# Shaping a minibinder for a thermonuclease family protein

The target was a thermonuclease family protein from Alphaproteobacteria.

Target sequence: MDFRLLGIDAPEKRQLCGLKAGCWPCGKAAQDFLARALRGSDVQITLVKRRTYGRQVATAAIAGEDLGDRLIAAGLAIPQPQYLKNDPERAARYETSFAAARATSVGMHQGRWIEPARWRRGERLSCERPPSPRG

Starting binder sequence: RTKITVTSEEDDTPEELEEIAENIAEFLVDLFADDGYYNVEFDIEITSSNGNTLSAYVEYSDNDDDDDDFFFEYSYSNGGSRRRRRRRR

This is the structural model for those sequences.
Amino acid sequence: MDFRLLGIDAPEKRQLCGLKAGCWPCGKAAQDFLARALRGSDVQITLVKRRTYGRQVATAAIAGEDLGDRLIAAGLAIPQPQYLKNDPERAARYETSFAAARATSVGMHQGRWIEPARWRRGERLSCERPPSPRG
Amino acid sequence: RTKITVTSEEDDTPEELEEIAENIAEFLVDLFADDGYYNVEFDIEITSSNGNTLSAYVEYSDNDDDDDDFFFEYSYSNGGSRRRRRRRR
Repeated sequence: MDFRLLGIDAPEKRQLCGLKAGCWPCGKAAQDFLARALRGSDVQITLVKRRTYGRQVATAAIAGEDLGDRLIAAGLAIPQPQYLKNDPERAARYETSFAAARATSVGMHQGRWIEPARWRRGERLSCERPPSPRG
Repeated sequence: RTKITVTSEEDDTPEELEEIAENIAEFLVDLFADDGYYNVEFDIEITSSNGNTLSAYVEYSDNDDDDDDFFFEYSYSNGGSRRRRRRRR
């Protein structure tokens, strides 16, 4: 993703998350959520410093509501407080929304999940792997 | 129609504003196309700290005769020029 929302990490497009049994496409769900939120909306974007590799980091809001926070509250992203040291109010808001999403088992919190950064490094849930052949 | 209002806290040149607009357009086109939306239109308006402003209109349709193209047209005020550009994906 060429643009990143400041202070969050969302599951990768092809990433799956766990349920009681099996997986569900939480990466696609995060993409769908973002597409639905943006479509037809007035979106306010504030650019944060450009990164050396041309990847752009930004905050986004719709009608005054932080889009990163909406993803976290829906259980479709996790906070990255290490990137919010200069914005402690946003860090606290994101942590509050994360705790609430976890407490109510929404989205990713319906089961086990791998941090997106670890997934990018190759970690997978067992339900993401093809089943072993059987007799 | 989706409208993207962008504030940059840096002094962007007209060329940097074009790059920002193109990156946003590519991101949104990819996002909407991957989610199954087509015939999508959106506006982008960018303002930098030095007062340079770029306005862009983006239209994506996957029923063109070409590859998965989107139509991208922009103009900017600080520098006094307007450009028309179609970008292939």

Every structure and outcome described here was predicted by computer and judged at the binding interface, not measured.

## The binder's first strand

The first mutant put methionine in place of Ile4, a binder strand residue that rested against the target's Val43 and Ile45. The prediction was essentially unchanged. Methionine kept both neighbours and reached the target's Leu38 as well, which suggests that this greasy patch can take more than one hydrophobic shape.

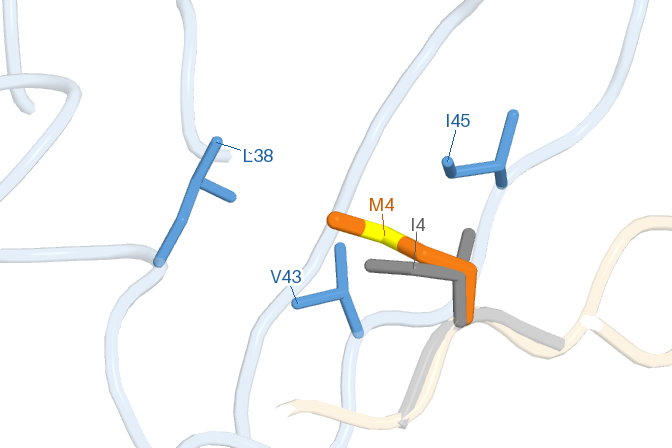
Methionine in place of binder Ile4 near Leu38, Val43 and Ile45, with the old side chain gray, the new one orange and target residues blue. In every panel, a dashed line is a polar contact in that particular model; the text counts only contacts that most of the models share.

Further along the strand came glutamine in place of Val6, which lay against the target's Ile45 and Leu47. This brought a large predicted loss. Glutamine touched the same residues, but the binder's Thr7 lost its backbone hydrogen bond with target Leu47. A polar side chain probably fitted these hydrophobic neighbours poorly and loosened the pairing of the binder and target strands.

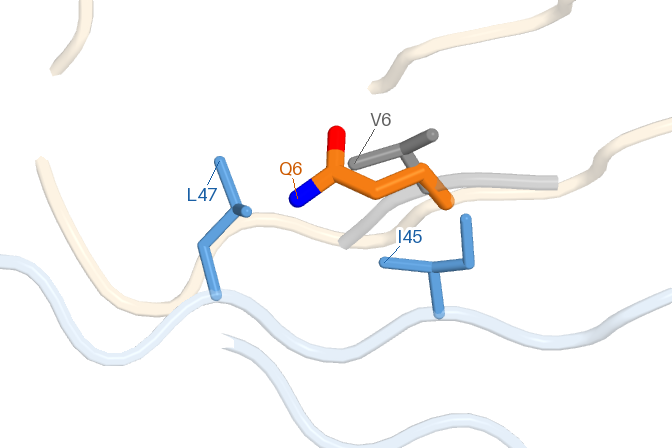
Glutamine in place of binder Val6, beside the target's Ile45 and Leu47.

## The helix and the loops nearby

On the binder's helix, valine went in place of Ile20, which touched the target's Leu47 and Arg50. The mutant came out about level with the running best, still the starting design. The shorter side chain held on to Leu47 and let go of Arg50, so the latter contact apparently mattered little.

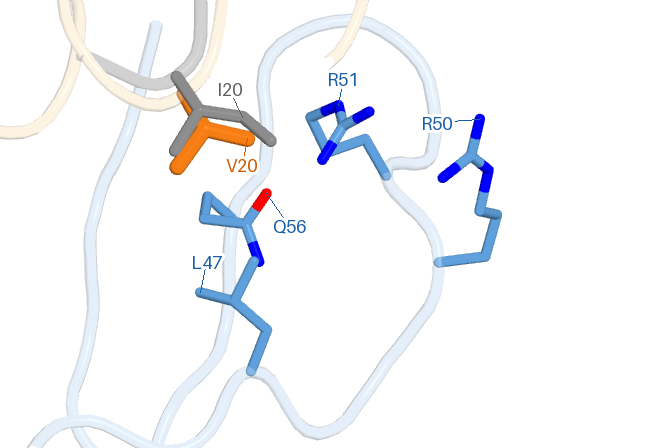
Valine in place of binder Ile20, with the target's Leu47, Arg50, Arg51 and Gln56.

The next mutant combined tryptophan in place of Thr2, tyrosine in place of Glu16 and glutamate in place of Phe32. On the target, the threonine had hydrogen-bonded to the backbone of Leu38 and Gly40, the glutamate had grazed Arg50, and the phenylalanine had covered Ala35, Leu38 and Arg39.

The predicted loss was large. Tryptophan leaned on target Arg39, tyrosine met Arg50 and hydrogen-bonded to Gln56, and the new glutamate formed a salt bridge with Arg39. However, the threonine's hydrogen bonds were gone, as was the backbone bond from binder Lys3 to target Ser41. Trading a hydrophobic ring for a charge may have been costly, but the swaps could not be separated.

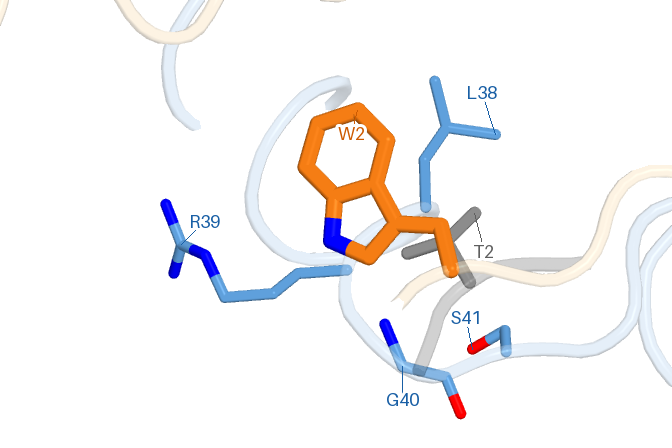
Tryptophan in place of binder Thr2, near the target's Leu38, Arg39, Gly40 and Ser41.

Another trio placed isoleucine at Thr2, aspartate at Glu16 and asparagine at Asp35. That last binder residue sat against the target's Ala35 and close to the like-charged Asp32. Together they made no clear predicted difference. Isoleucine touched target Arg39, aspartate found no lasting partner, and asparagine kept the old neighbours without the charge. The threonine's hydrogen bonds and the bond to target Ser41 vanished again, although binder Lys3 gained one to target Asp42. Those missing bonds alone therefore seemed unlikely to explain the previous loss.

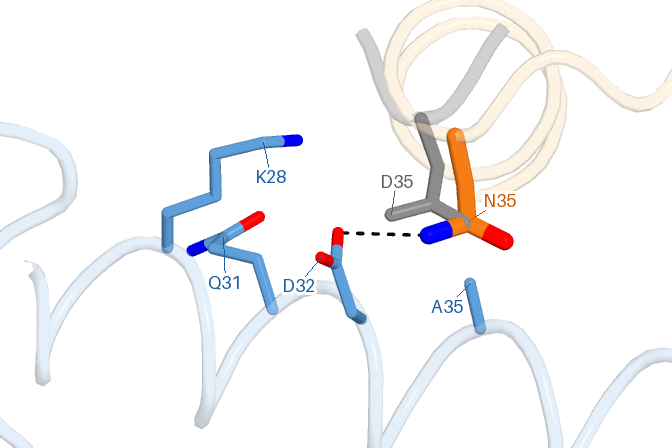
Asparagine in place of binder Asp35, among the target's Lys28, Gln31, Asp32 and Ala35.

Valine in place of Ile20 then returned, with glutamate in place of Ser8 and methionine in place of Glu16. The binder's Ser8 had only brushed target Leu47, much as Glu16 brushed target Arg50. The outcome was a predicted loss. The new glutamate lay against Leu47, valine again touched only Leu47, and methionine made no stable contact. Since valine alone had been neutral, the other swaps or the combination were the likelier cause.

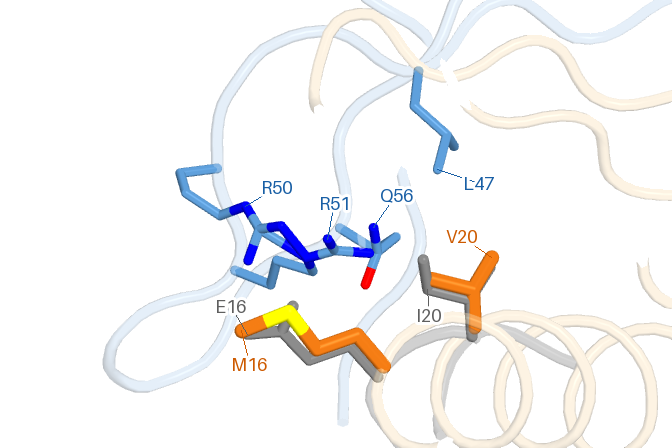
Valine and methionine in place of binder Ile20 and Glu16, near the target's Leu47, Arg50, Arg51 and Gln56.

With tryptophan in place of Asp34, the binder changed a helix residue that formed a salt bridge with the target's Lys13. The prediction held steady. The ring settled against target Lys13 and Gln31, perhaps making up in surface contact for the lost charge pair.

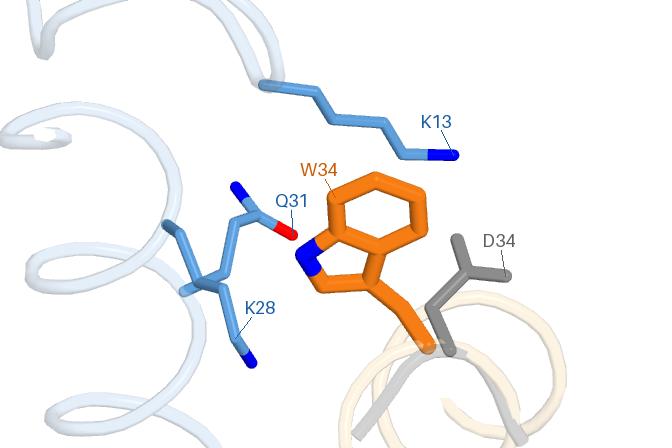
Tryptophan in place of binder Asp34, with the target's Lys13, Lys28 and Gln31.

## The start of the strand and the end of the helix

Next came arginine in place of Lys3, whose backbone paired with the target's Ser41 and Val43. This gave a predicted gain, and the mutant became the running best. Arginine preserved the pairing and added contact with target Asp42. Its broad, positive tip may have suited that acidic neighbour, although no salt bridge was modelled.

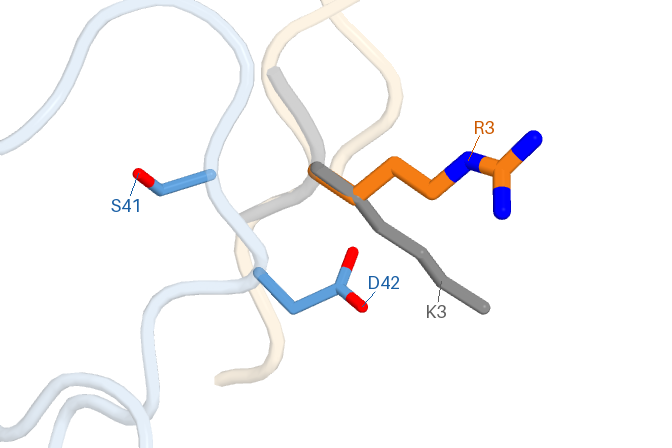
Arginine in place of binder Lys3, beside the target's Ser41 and Asp42.

On that background, glutamine went in place of Arg3, asparagine in place of Glu26 and tyrosine in place of Phe32. The binder's Glu26 had no regular partner, while Phe32 still covered the target's Ala35, Leu38 and Arg39. A predicted loss followed. Glutamine kept arginine's contacts, including target Asp42, and asparagine stayed clear of the target. Tyrosine hydrogen-bonded to the backbone of target Ala35 and Arg39 but left Leu38. Losing either that hydrophobic contact or arginine's charge could have contributed.

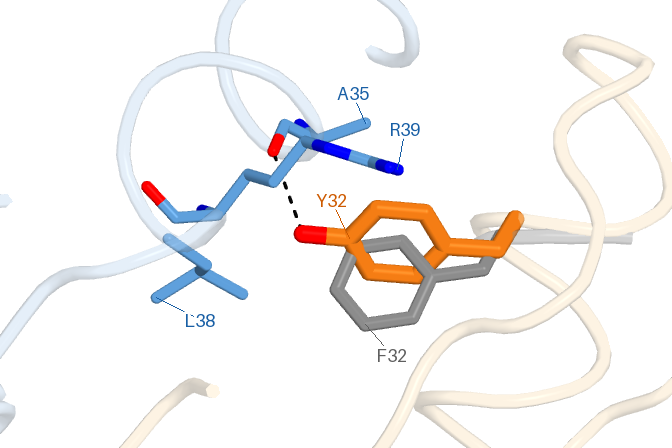
Tyrosine in place of binder Phe32, with the target's Ala35, Leu38 and Arg39.

Leucine in place of Phe32 altered the same binder position on its own. No real gain or loss was predicted. Leucine touched only the target's Ala35, so a smaller hydrophobic group seemed sufficient. That also made the missing Leu38 contact a weak explanation for the tyrosine mutant.

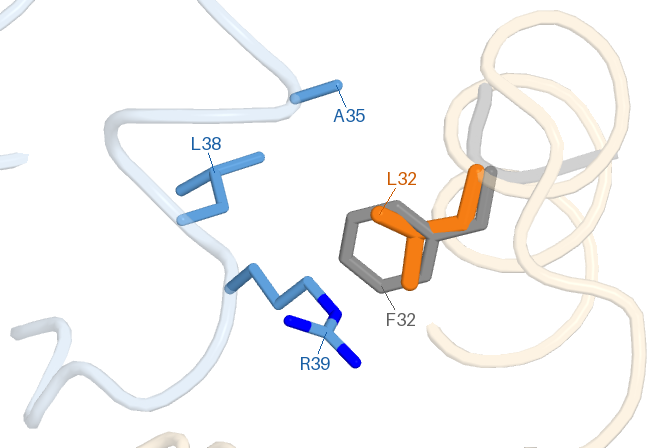
Leucine in place of binder Phe32, with the target's Ala35, Leu38 and Arg39.

## Loops, strand and helix face

The following mutant had methionine in place of Arg1, and leucine in place of both Thr2 and Phe27. On the target, these residues had respectively skimmed Gly40 and Ser41, hydrogen-bonded to the Leu38 and Gly40 backbone, and touched Phe3.

The set produced a predicted loss. Methionine grazed target Asp42, and the leucines met target Leu38 and Phe3. The strand pairing shifted too: binder Arg3 lost its bond to target Ser41 and gained one to Asp42, while binder Glu9 paired with target Leu47. Removing the aromatic ring beside Phe3 was one possible cause among several.

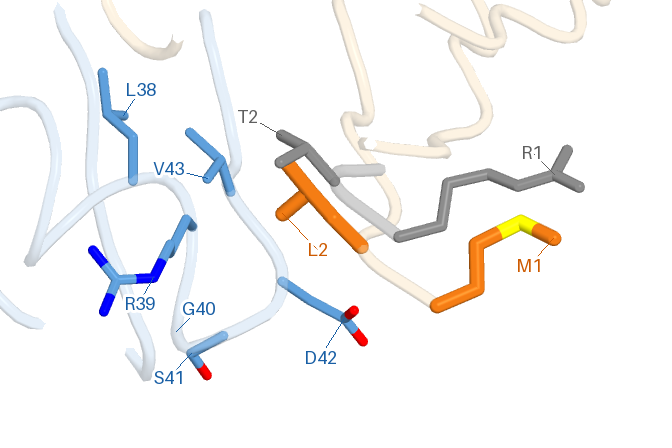
Leucine and methionine in place of binder Thr2 and Arg1, along the target's stretch from Leu38 to Val43.

Histidine in place of Arg1 was then combined with isoleucine in place of Glu9 and lysine in place of Asn23. The binder's Glu9 had lightly touched target Thr46 and Leu47, and Asn23 had no persistent contact. This too was a predicted loss. Histidine kept arginine's faint contacts, isoleucine reached target Val48 and Lys49, and binder Thr2 lost its bond to target Leu38. Lysine met target Met1 but also brought its positive charge near target Arg51, where repulsion may have played a part.

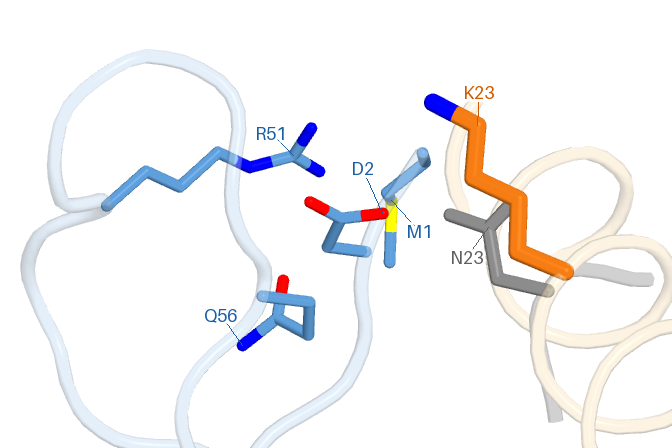
Lysine in place of binder Asn23, near the target's Met1, Asp2, Arg51 and Gln56.

Another mutant put lysine back in place of Arg3, with serine in place of Val6 and arginine in place of Asp12. In the running best, Arg3 touched target Asp42, Val6 spanned target Ile45 and Leu47, and Asp12 formed a salt bridge with target Arg51.

The prediction again showed a loss. Lysine kept arginine's contacts, but serine reached only Ile45, and the new arginine gave up the salt bridge and merely grazed target Gln56. Binder Phe27 also left target Phe3. Each swap was a plausible contributor, since one undid an earlier gain, one made a hydrophobic position polar and one reversed a paired charge.

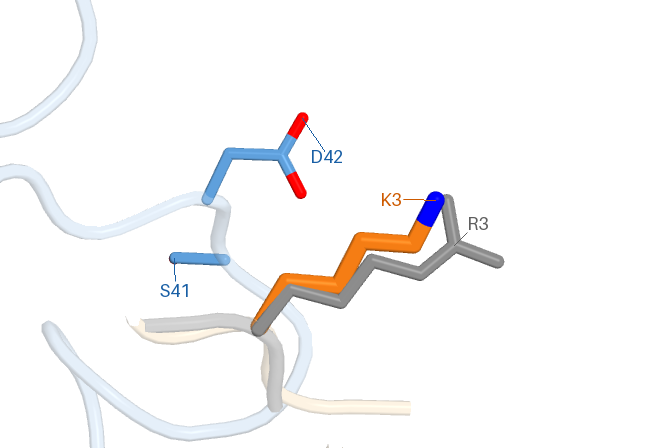
Lysine in place of binder Arg3, beside the target's Ser41 and Asp42.

Histidine in place of Leu28 changed a binder helix residue that made only glancing contact with the target's Leu38. It registered a predicted loss. Histidine skimmed target Leu38 and Ile45, while binder Ile4 lost touch with target Val43. The polar ring may have disturbed the hydrophobic packing around it.

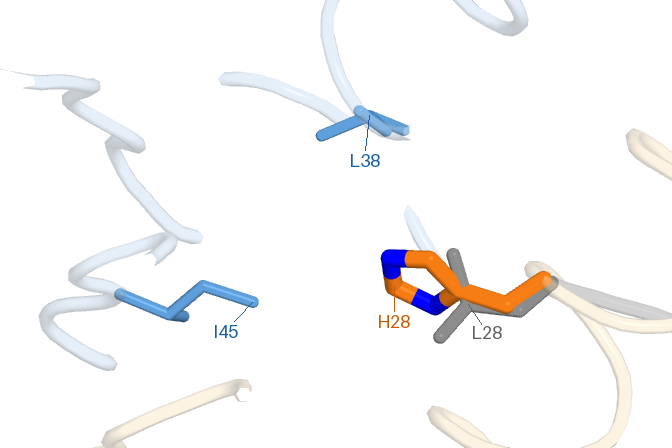
Histidine in place of binder Leu28, near the target's Leu38 and Ile45.

Glycine in place of Phe32 removed the binder side chain that covered target Ala35, Leu38 and Arg39. The result was a predicted loss, and glycine held no contact with the target. Given that leucine had been tolerated, the position probably needed some hydrophobic bulk. Glycine may also have weakened the helix.

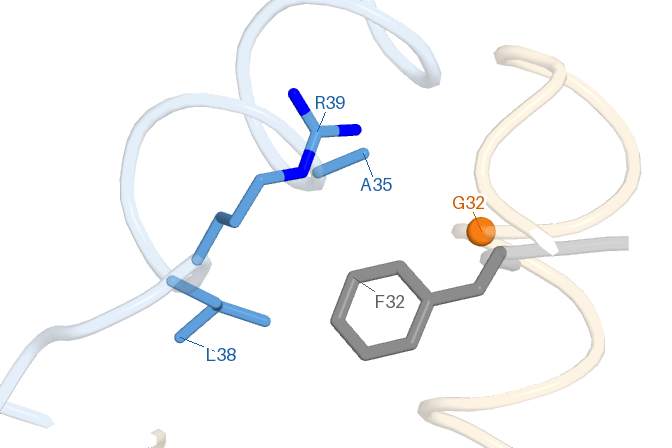
Glycine in place of binder Phe32, with the target's Ala35, Leu38 and Arg39.

In the loop after the binder's first strand, phenylalanine went in place of Glu9, which brushed the target's Thr46 and Leu47. Here as well a loss was predicted. The ring made fuller contact with both residues, so the contacts did not explain the result.

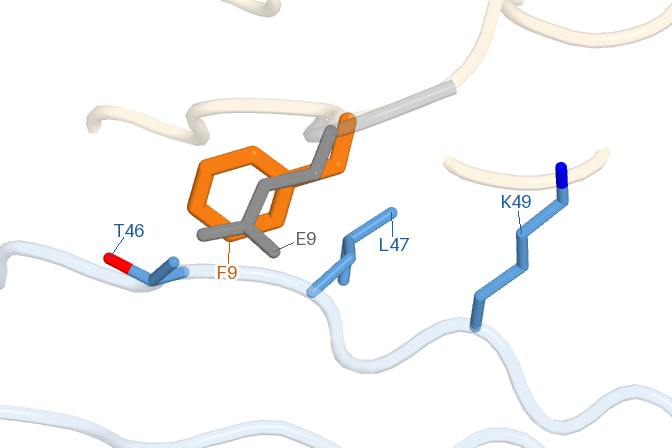
Phenylalanine in place of binder Glu9, near the target's Thr46, Leu47 and Lys49.

## Along the helix face

Three helix swaps came together: alanine in place of Asn23, tyrosine in place of Phe27 and threonine in place of Leu31. The asparagine had no settled partner, the phenylalanine touched target Phe3, and the leucine lay against target Gln31, Leu34 and Ala35.

They delivered a predicted gain and were carried forward, with Arg3, as the running best. Alanine met target Met1, tyrosine stayed on Phe3, and threonine kept Leu34 and Ala35. Elsewhere, binder Ile24 reached target Ile45, binder Ser8 settled against target Leu47, and binder Glu10 hydrogen-bonded to the backbone of target Arg50. The smaller side chains may have let the helix sit more snugly, but no single swap could be credited.

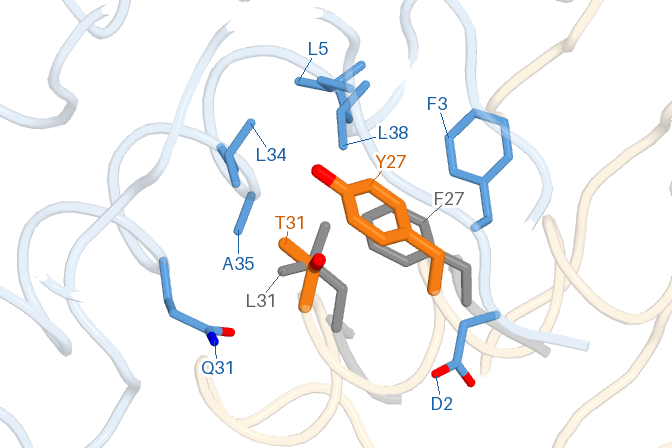
Threonine and tyrosine in place of binder Leu31 and Phe27, with target residues including Phe3, Gln31, Leu34 and Ala35.

Glutamate in place of Asp30 lengthened a binder side chain that just reached the target's Gln31. Against the running best, it was a predicted loss. Glutamate grazed target Lys13 and Gln31, and binder Glu19 gained a salt bridge with target Arg51. Nothing in these contacts accounted for the drop.

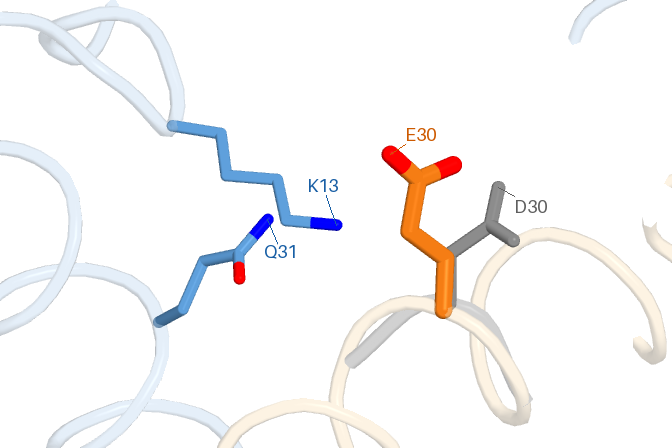
Glutamate in place of binder Asp30, near the target's Lys13 and Gln31.

Leucine in place of Asp35 removed a binder charge that sat close to the target's like-charged Asp32. The mutant showed a predicted loss. Leucine lay against target Gln31 and Asp32, while binder Tyr27 reached target Leu34 and binder Asp34 hydrogen-bonded to target Gln31. Asparagine had been tolerated in an earlier combination, so this polar patch may have preferred a polar partner, charged or not.

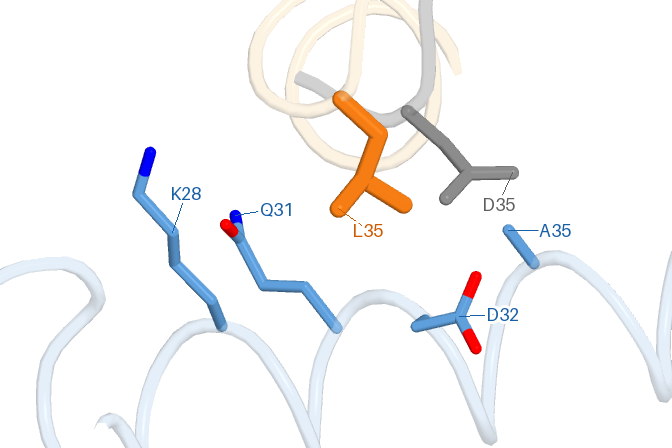
Leucine in place of binder Asp35, among the target's Lys28, Gln31, Asp32 and Ala35.

## The whole interface

The best design overall carried arginine in place of Lys3, alanine in place of Asn23, tyrosine in place of Phe27 and threonine in place of Leu31. It was a predicted gain over the start, with a confidently modelled interface.

Final binder sequence: RTRITVTSEEDDTPEELEEIAEAIAEYLVDTFADDGYYNVEFDIEITSSNGNTLSAYVEYSDNDDDDDDFFFEYSYSNGGSRRRRRRRR

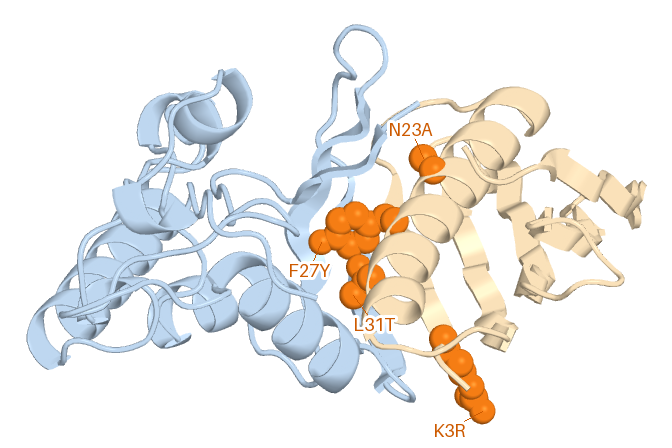
The final complex, with the target pale blue, the binder pale orange and the side chains that differ from the start as orange spheres.

The predictions favored a binder strand paired through the backbones of Arg3, Thr5 and Thr7 with the target's Ser41, Val43, Ile45 and Leu47. Binder positions 4 and 6 suited hydrophobic side chains, with isoleucine or methionine at 4 and valine at 6. Arginine outdid lysine at position 3, although its contact with target Asp42 did not persist in the final model.

On the binder's helix, they favored isoleucine or valine at 20 against target Leu47, leucine over histidine at 28, and phenylalanine or leucine at 32 over target Ala35. Alanine at 23, tyrosine at 27 and threonine at 31 were favored as a set, facing the target's Met1, Phe3, Leu34 and Ala35.

They argued against polar residues at binder position 6, glycine at 32, phenylalanine at 9, glutamate at 30 and leucine at 35. More tentatively, they discouraged positive charge near the target's Arg51. Extra contacts at the rim were no reliable route to a predicted gain, so the safer course was to protect the paired strand and the hydrophobic surface beside it.